# Side-chain swaps in a minibinder against a bacterial DNA-binding response regulator

Target sequence: MRLLIADDHDLLRDALRSHFEREAPGTFVQGVGTVSEALKVLDDGQPFDILLLDLRMPGMNGLNGLVRLRERYPSLKIALMSGEAKNEDIRLAMAHGAVGFLPKTLPGTVLLQAVQRMAAGETFMPDNLPESAMATDGNALNSTFTRREREVLDFLLKGQSNKEIARALDLEEVTVKLHIRGLCRKLGAKNRTQAAMRAVELGLAR

Starting binder sequence: SEAEHRKELVDLALSLVAELRAKGASREDMFETVKVSLLKKAGRQAGLSDAVLAEDPTPETDRIWDRIESDVKNFVRMFGNQ

The two are predicted to dock like this:
Amino acid sequence: MRLLIADDHDLLRDALRSHFEREAPGTFVQGVGTVSEALKVLDDGQPFDILLLDLRMPGMNGLNGLVRLRERYPSLKIALMSGEAKNEDIRLAMAHGAVGFLPKTLPGTVLLQAVQRMAAGETFMPDNLPESAMATDGNALNSTFTRREREVLDFLLKGQSNKEIARALDLEEVTVKLHIRGLCRKLGAKNRTQAAMRAVELGLAR
Amino acid sequence: SEAEHRKELVDLALSLVAELRAKGASREDMFETVKVSLLKKAGRQAGLSDAVLAEDPTPETDRIWDRIESDVKNFVRMFGNQ
């Protein structure tokens, strides 16, 4: 199987390539980060059985990237990938000739099997793709903080120093500082004092 | 090179997820562990100390943070359940 992956998330794209090459020996995978790069690879005449096309990447403009690729390469099988999908997005993608729609929440093994079946001529569409299938950020979406971030926040609100927090959690001090920066980014705070104030204002203090 | 740096990040992320999954770690714990490790690695690849990455909100450090947080979120969603 010859697979083209178009996704501007470098880590995910390269992890998918490594996964497919390892789990399906004899599979060739090429990755690109934009629609223009995908078109360049295809224009060079390299054959591909299927394109995995990220819905949110440079040059897509909604489904316009799909339409452009379909018009230029009508024999190319194209499946869309997305971290966010609504039923309307799925319907529009299929109406524009996509062979499937792949939530980025699918386990990598399920994704590989779906891609292999689509390359062989099947279609893949999620039966019931509730909003939660795209927005389940490890159950962290309704809370802006991970467990570790909450632990650090609690100590920060008690006035503990970075060294005291590091000792209490058995972490390096620099790791505590990374967690504090992560908290500041999520709270829109410039420093730990502002982060503490915003956490109290949001009712996160106990 | 950029390709070698990216491969190092991918290899580290896959190794961490495999280890954490074998220990029964939650997806939330996988996300946090992978994020911290990849932030340190990506910062060092850019010639930054861990302290600079943790403390200095420059455009360069913010770009590294933005990239790693987004990439790890998608990565753990896809590979954290294998």

The binder, with 82 residues in four helices, spans two patches on the response regulator. The first surrounds the target's nonpolar Leu11, Leu12 and Ala15, bordered by acidic Asp10 and Asp14. The second includes the target's Val174 and Leu178 and its basic Lys177, Arg181 and Arg185, with Thr146 nearby.

All structures and binding effects described here are computational predictions, not laboratory measurements. Each step alters the working design, the best sequence so far, and is compared with it. Swaps always refer to the binder.

## Step 1: R6D and E69R

Together, R6D and E69R make predicted binding much weaker. Binder Arg6 originally forms a salt bridge with target Asp14, as binder Glu69 does with target Arg185. Reversing both charges plausibly turns attraction into repulsion, but the variant cannot be placed reliably, so its contacts are unknown. The starting sequence remains the working design.

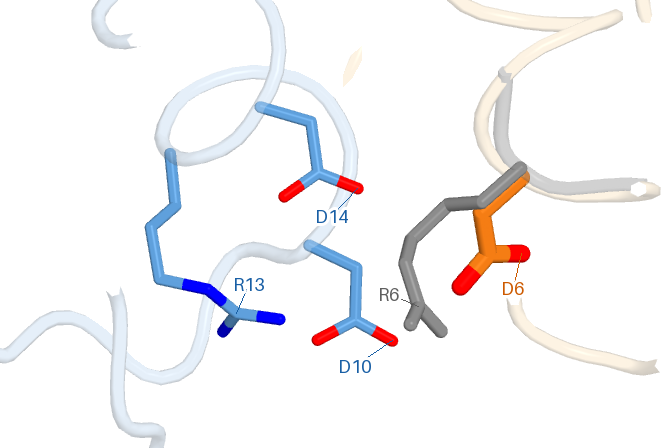
R6D, overlaid on the earlier pose, with the old side chain gray, the new one orange, and target Asp10, Arg13 and Asp14 blue. These views use one predicted model apiece and draw its polar contacts as dashes; a bond that most other predictions lack is treated as absent in the text.

## Step 2: K40F and Q82N

K40F with Q82N is expected to improve binding greatly. In binder helix 2, Lys40 makes a salt bridge to target Glu172 and a hydrogen bond to Thr175. Phenylalanine gives these up, keeps contact with target Leu178 and adds Val174, a good nonpolar match for its ring. The binder's terminal residue 82 loses only a glancing contact, so K40F is the likelier cause, though it is not tested alone. Both swaps carry forward.

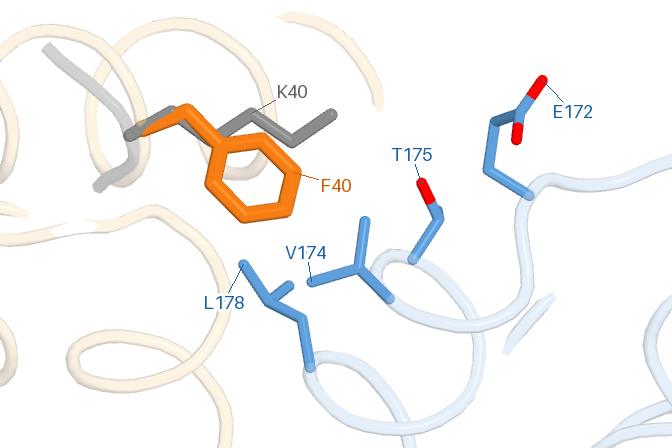
K40F beside target Glu172, Val174, Thr175 and Leu178.

## Step 3: R6M and D71T

Modeling suggests that with R6M and D71T the binder loses affinity. Methionine stays against target Asp14 but cannot form arginine's salt bridge. Threonine still touches target His9 but lacks aspartate's hydrogen bond to the target's Leu11 backbone. Either loss could matter, and neither swap is kept.

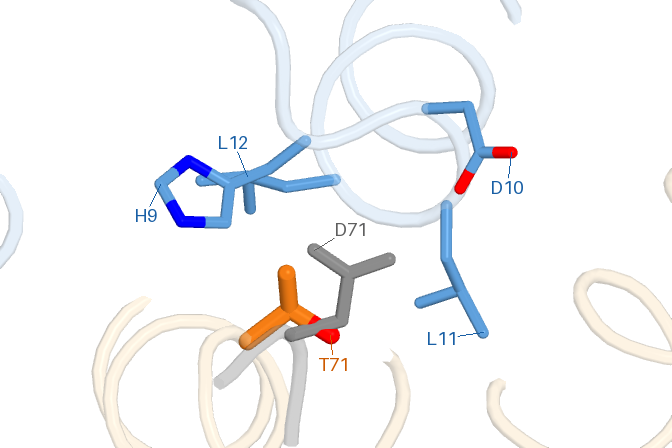
D71T beside target His9, Asp10, Leu11 and Leu12.

## Step 4: D71F

Compared with the working design, the D71F variant is predicted to bind better. In binder helix 4, Asp71 hydrogen-bonds to the target backbone but sits near the like charge of target Asp10. Phenylalanine instead lies against target Leu11, Leu12 and Ala15. Covering this nonpolar surface and relieving the repulsion apparently outweigh the lost bond. The swap is kept.

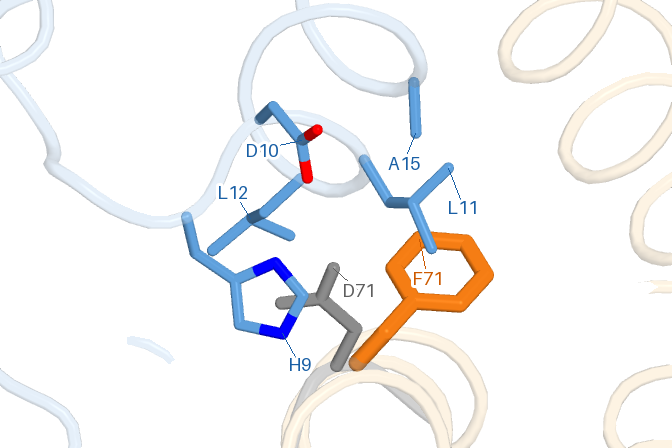
D71F among target His9, Asp10, Leu11, Leu12 and Ala15.

## Step 5: L14F and F31Y

L14F and F31Y make modeled binding stronger. In binder helix 1, Leu14 only grazes target Ser18 and Arg22, whereas phenylalanine rests on target Ala15. Binder residue 31 touches target Thr146 with either ring. Fuller coverage of the first patch may explain the gain, but the two contributions cannot be separated. Both join the working design.

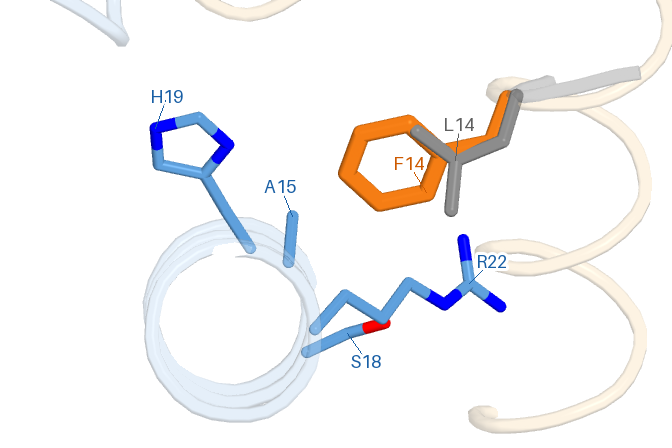
L14F near target Ala15, Ser18, His19 and Arg22.

## Step 6: F71V and F79T

F71V with F79T is expected to weaken binding sharply. Valine still reaches target Leu11 and Leu12, but not Ala15. Threonine loses the contacts that binder Phe79 makes with target His19 and Gly108. The smaller side chains probably leave the patch poorly covered, and both are discarded.

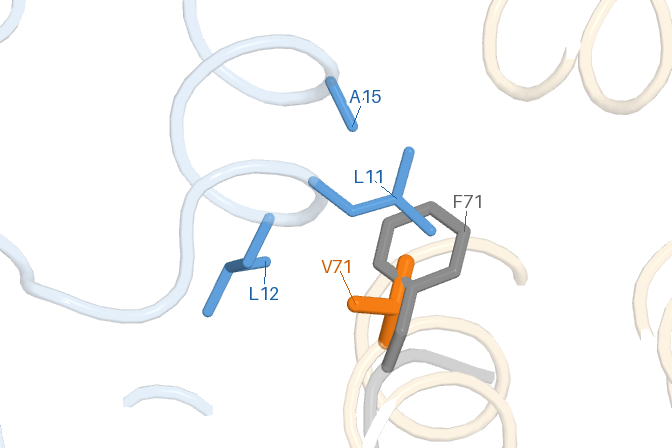
F71V beside target Leu11, Leu12 and Ala15.

## Step 7: F79N

With F79N, modeling suggests a large loss of affinity. The ring lies against target His19 and Gly108, while the small, polar asparagine finds no lasting partner. This single swap isolates the importance of binder Phe79 and suggests that losing it could explain much of the previous result. Phenylalanine stays.

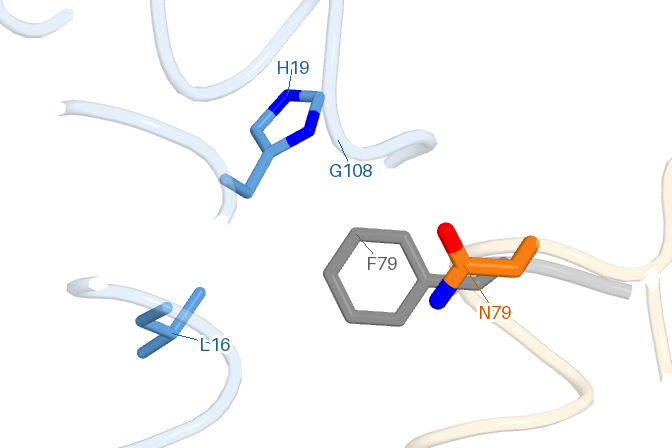
F79N near target Leu16, His19 and Gly108.

## Step 8: E28D and L53I

The variant carrying E28D and L53I is judged about equal to the working design in predicted binding. Either acid at binder position 28 touches target Thr146. Binder residue 53 hydrogen-bonds to target Arg181 through the backbone, an interaction that isoleucine preserves. Neither conservative swap is adopted.

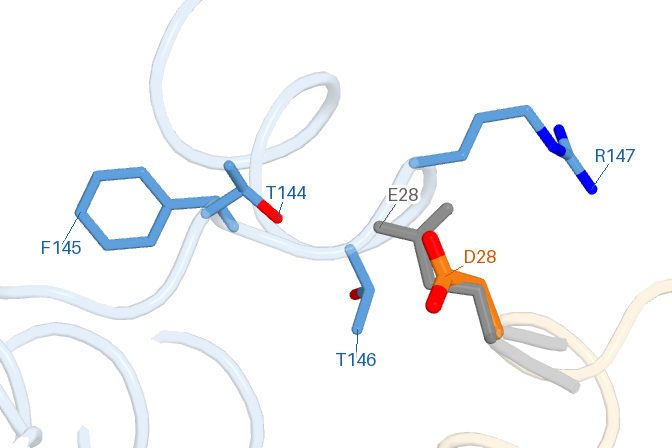
E28D alongside target Thr144, Phe145, Thr146 and Arg147.

## Step 9: E55L and F71K

E55L and F71K make computed binding far weaker. Leucine still touches target Lys177 but forfeits the salt bridge. The new lysine leaves the target's Leu11, Leu12 and Ala15 to pair with its Asp10 and hydrogen-bond to its Asp8 backbone. These polar links seem a poor exchange for the ring and the original bridge. Both swaps are dropped.

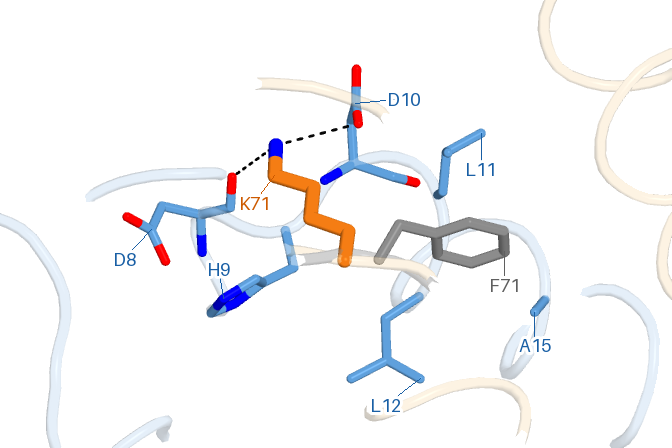
F71K with target Asp8, Asp10, Leu11, Leu12 and Ala15.

## Step 10: K73H

K73H is expected to leave binding about as it is. Binder Lys73 forms a salt bridge with target Asp137, while histidine makes no persistent contact. The bridge from binder Arg77 to the same aspartate also disappears. These pairs apparently add little, perhaps because water competes for them. The working design keeps lysine.

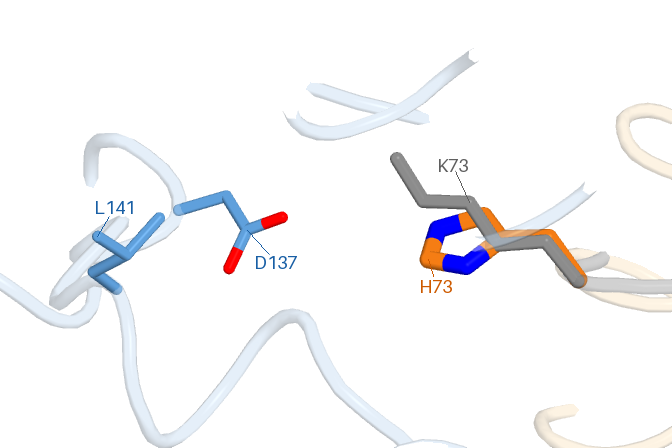
K73H near target Asp137 and Leu141.

## Step 11: K35Y and D56E

Modeling suggests that the binder roughly retains its affinity with K35Y and D56E. Tyrosine loses lysine's salt bridge to target Glu149 and only brushes the surface. Binder loop residue 56 keeps its backbone hydrogen bond to target Arg181. Here too a salt bridge looks dispensable. Neither swap carries forward.

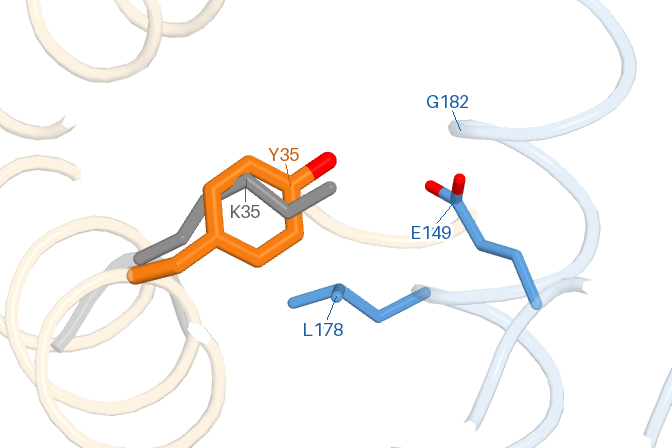
K35Y near target Glu149, Leu178 and Gly182.

## Step 12: D50V and W65E

Against the working design, the variant with D50V and W65E is predicted to bind worse. Binder Trp65 spreads across target Leu178, Arg181, Gly182 and Arg185. Glutamate pairs with both arginines but abandons the leucine and glycine, while the new valine gains firmer contact with target Val174. Broad coverage thus seems more useful here than extra charge pairing, although neither swap is isolated. Both are set aside.

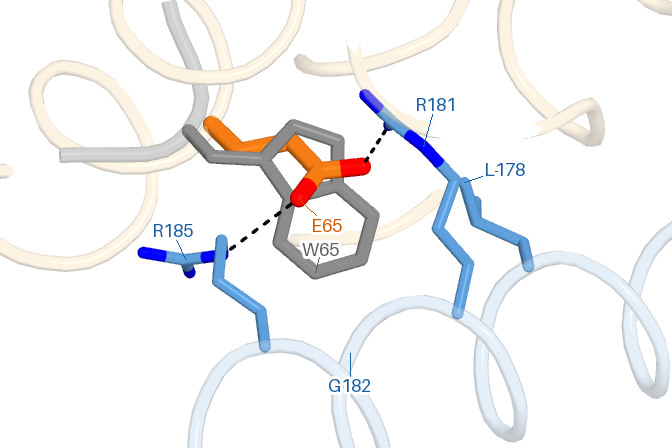
W65E facing target Leu178, Arg181, Gly182 and Arg185.

## Step 13: F14P and R67M

F14P and R67M make predicted binding much weaker. Proline loses the ring's contact with target Ala15 and, lacking a backbone amide hydrogen, may disrupt binder helix 1. Methionine preserves arginine's contact with target Leu11 but not its salt bridge to Asp10. Both could contribute, and neither is retained.

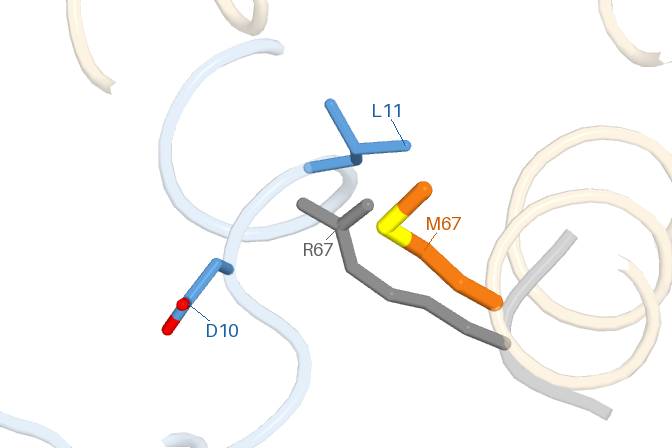
R67M beside target Asp10 and Leu11.

## Step 14: A54S

A54S is expected to leave binding essentially unchanged. In binder helix 3, serine keeps alanine's contacts with target Lys177 and Leu178 and adds a hydrogen bond to the target's Val174 backbone. That bond may only repay the cost of taking the hydroxyl out of water. Alanine stays.

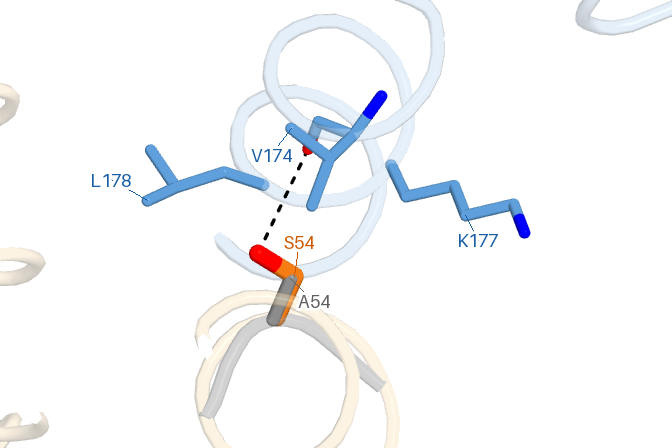
A54S beside target Val174, Lys177 and Leu178.

## Step 15: E28I and L39P

With E28I and L39P, the binder loses affinity in the model. Isoleucine touches target Thr146 just as glutamate does. Binder Leu39 rests on target Leu178, which proline scarcely reaches. Lost packing and strain in binder helix 2 are the likelier explanation, though E28I may contribute. The working design is unchanged.

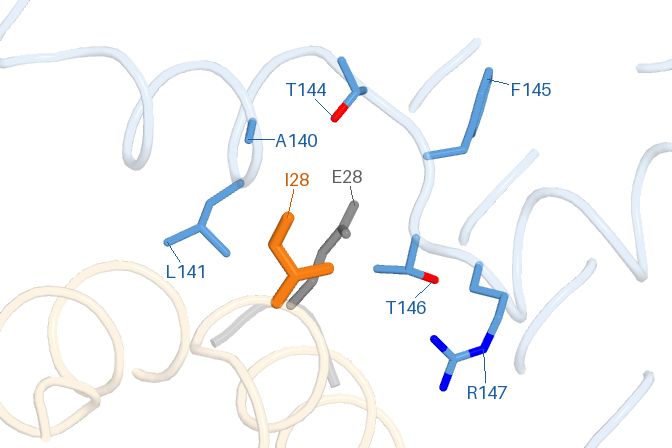
E28I near target Leu141, Phe145, Thr146 and Arg147.

## Step 16: D66P and R77E

The variant with D66P and R77E falls below the working design in predicted binding. Proline touches target Arg185 without aspartate's salt bridge and may distort binder helix 4, where Asp62 also loses its bridge to that arginine. The new glutamate keeps contact with target Thr105 but cannot pair with Asp137. These effects cannot be untangled, and both swaps are dropped.

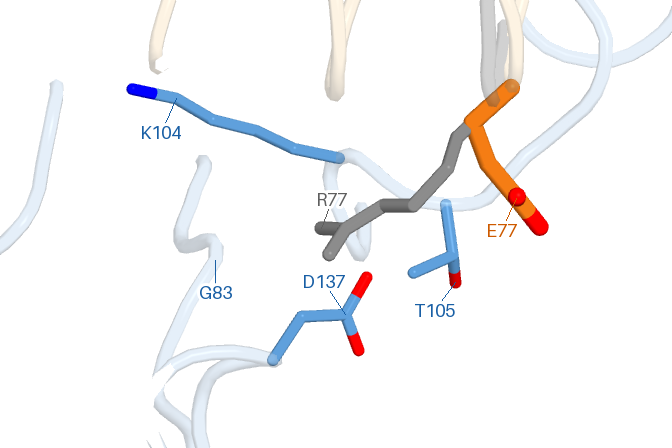
R77E near target Lys104, Thr105 and Asp137.

## Step 17: L53A and N74Q

L53A and N74Q make little difference to computed binding. Alanine settles against target Lys177 and Leu178 as binder Ala54 leaves them, and backbone bonding to target Arg181 passes from binder residue 53 to Ala51 and Val52. Glutamine keeps asparagine's contact with target Leu12 and adds Lys104. The rearrangements appear to balance out, and neither swap is adopted.

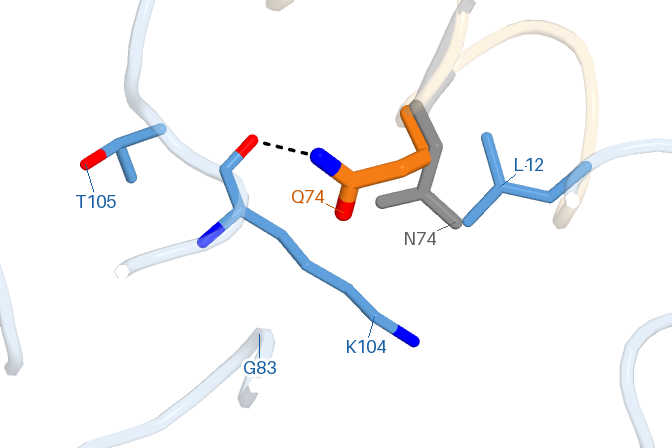
N74Q near target Leu12, Lys104 and Thr105.

## The final design

The best design overall carries L14F, F31Y, K40F, D71F and Q82N. It is predicted to bind far better than the start, with a confidently modeled interface.

Final binder sequence: SEAEHRKELVDLAFSLVAELRAKGASREDMYETVKVSLLFKAGRQAGLSDAVLAEDPTPETDRIWDRIESFVKNFVRMFGNN

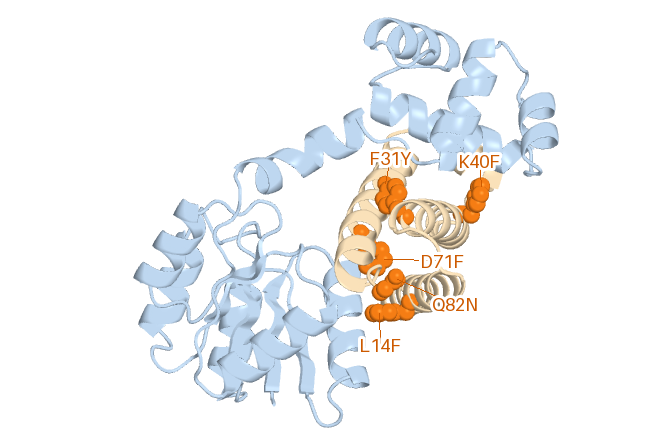
The final complex, with the target pale blue, the binder pale orange and side chains that differ from the start as orange spheres.

## What this target wants from a binder

The predictions favor large nonpolar side chains on both patches. The clearest evidence, from single swaps, supports binder Phe71 against target Leu11, Leu12 and Ala15, and binder Phe79 against target His19 and Gly108. Paired swaps also point to binder Phe14 over target Ala15, and to binder Leu39, Phe40 and Trp65 around target Leu178.

Around these contacts, the predictions appear to favor complementary charges: binder Arg6 and Arg67 facing target Asp14 and Asp10, and binder Asp66 and Glu69 facing target Arg185. Binder positions 35, 53, 54, 56, 73 and 74 tolerate the swaps tried, as does position 28 with aspartate. The changes to avoid, by these predictions, are trading the central aromatic rings for small or charged side chains, reversing the paired charges, and putting proline in the interface helices.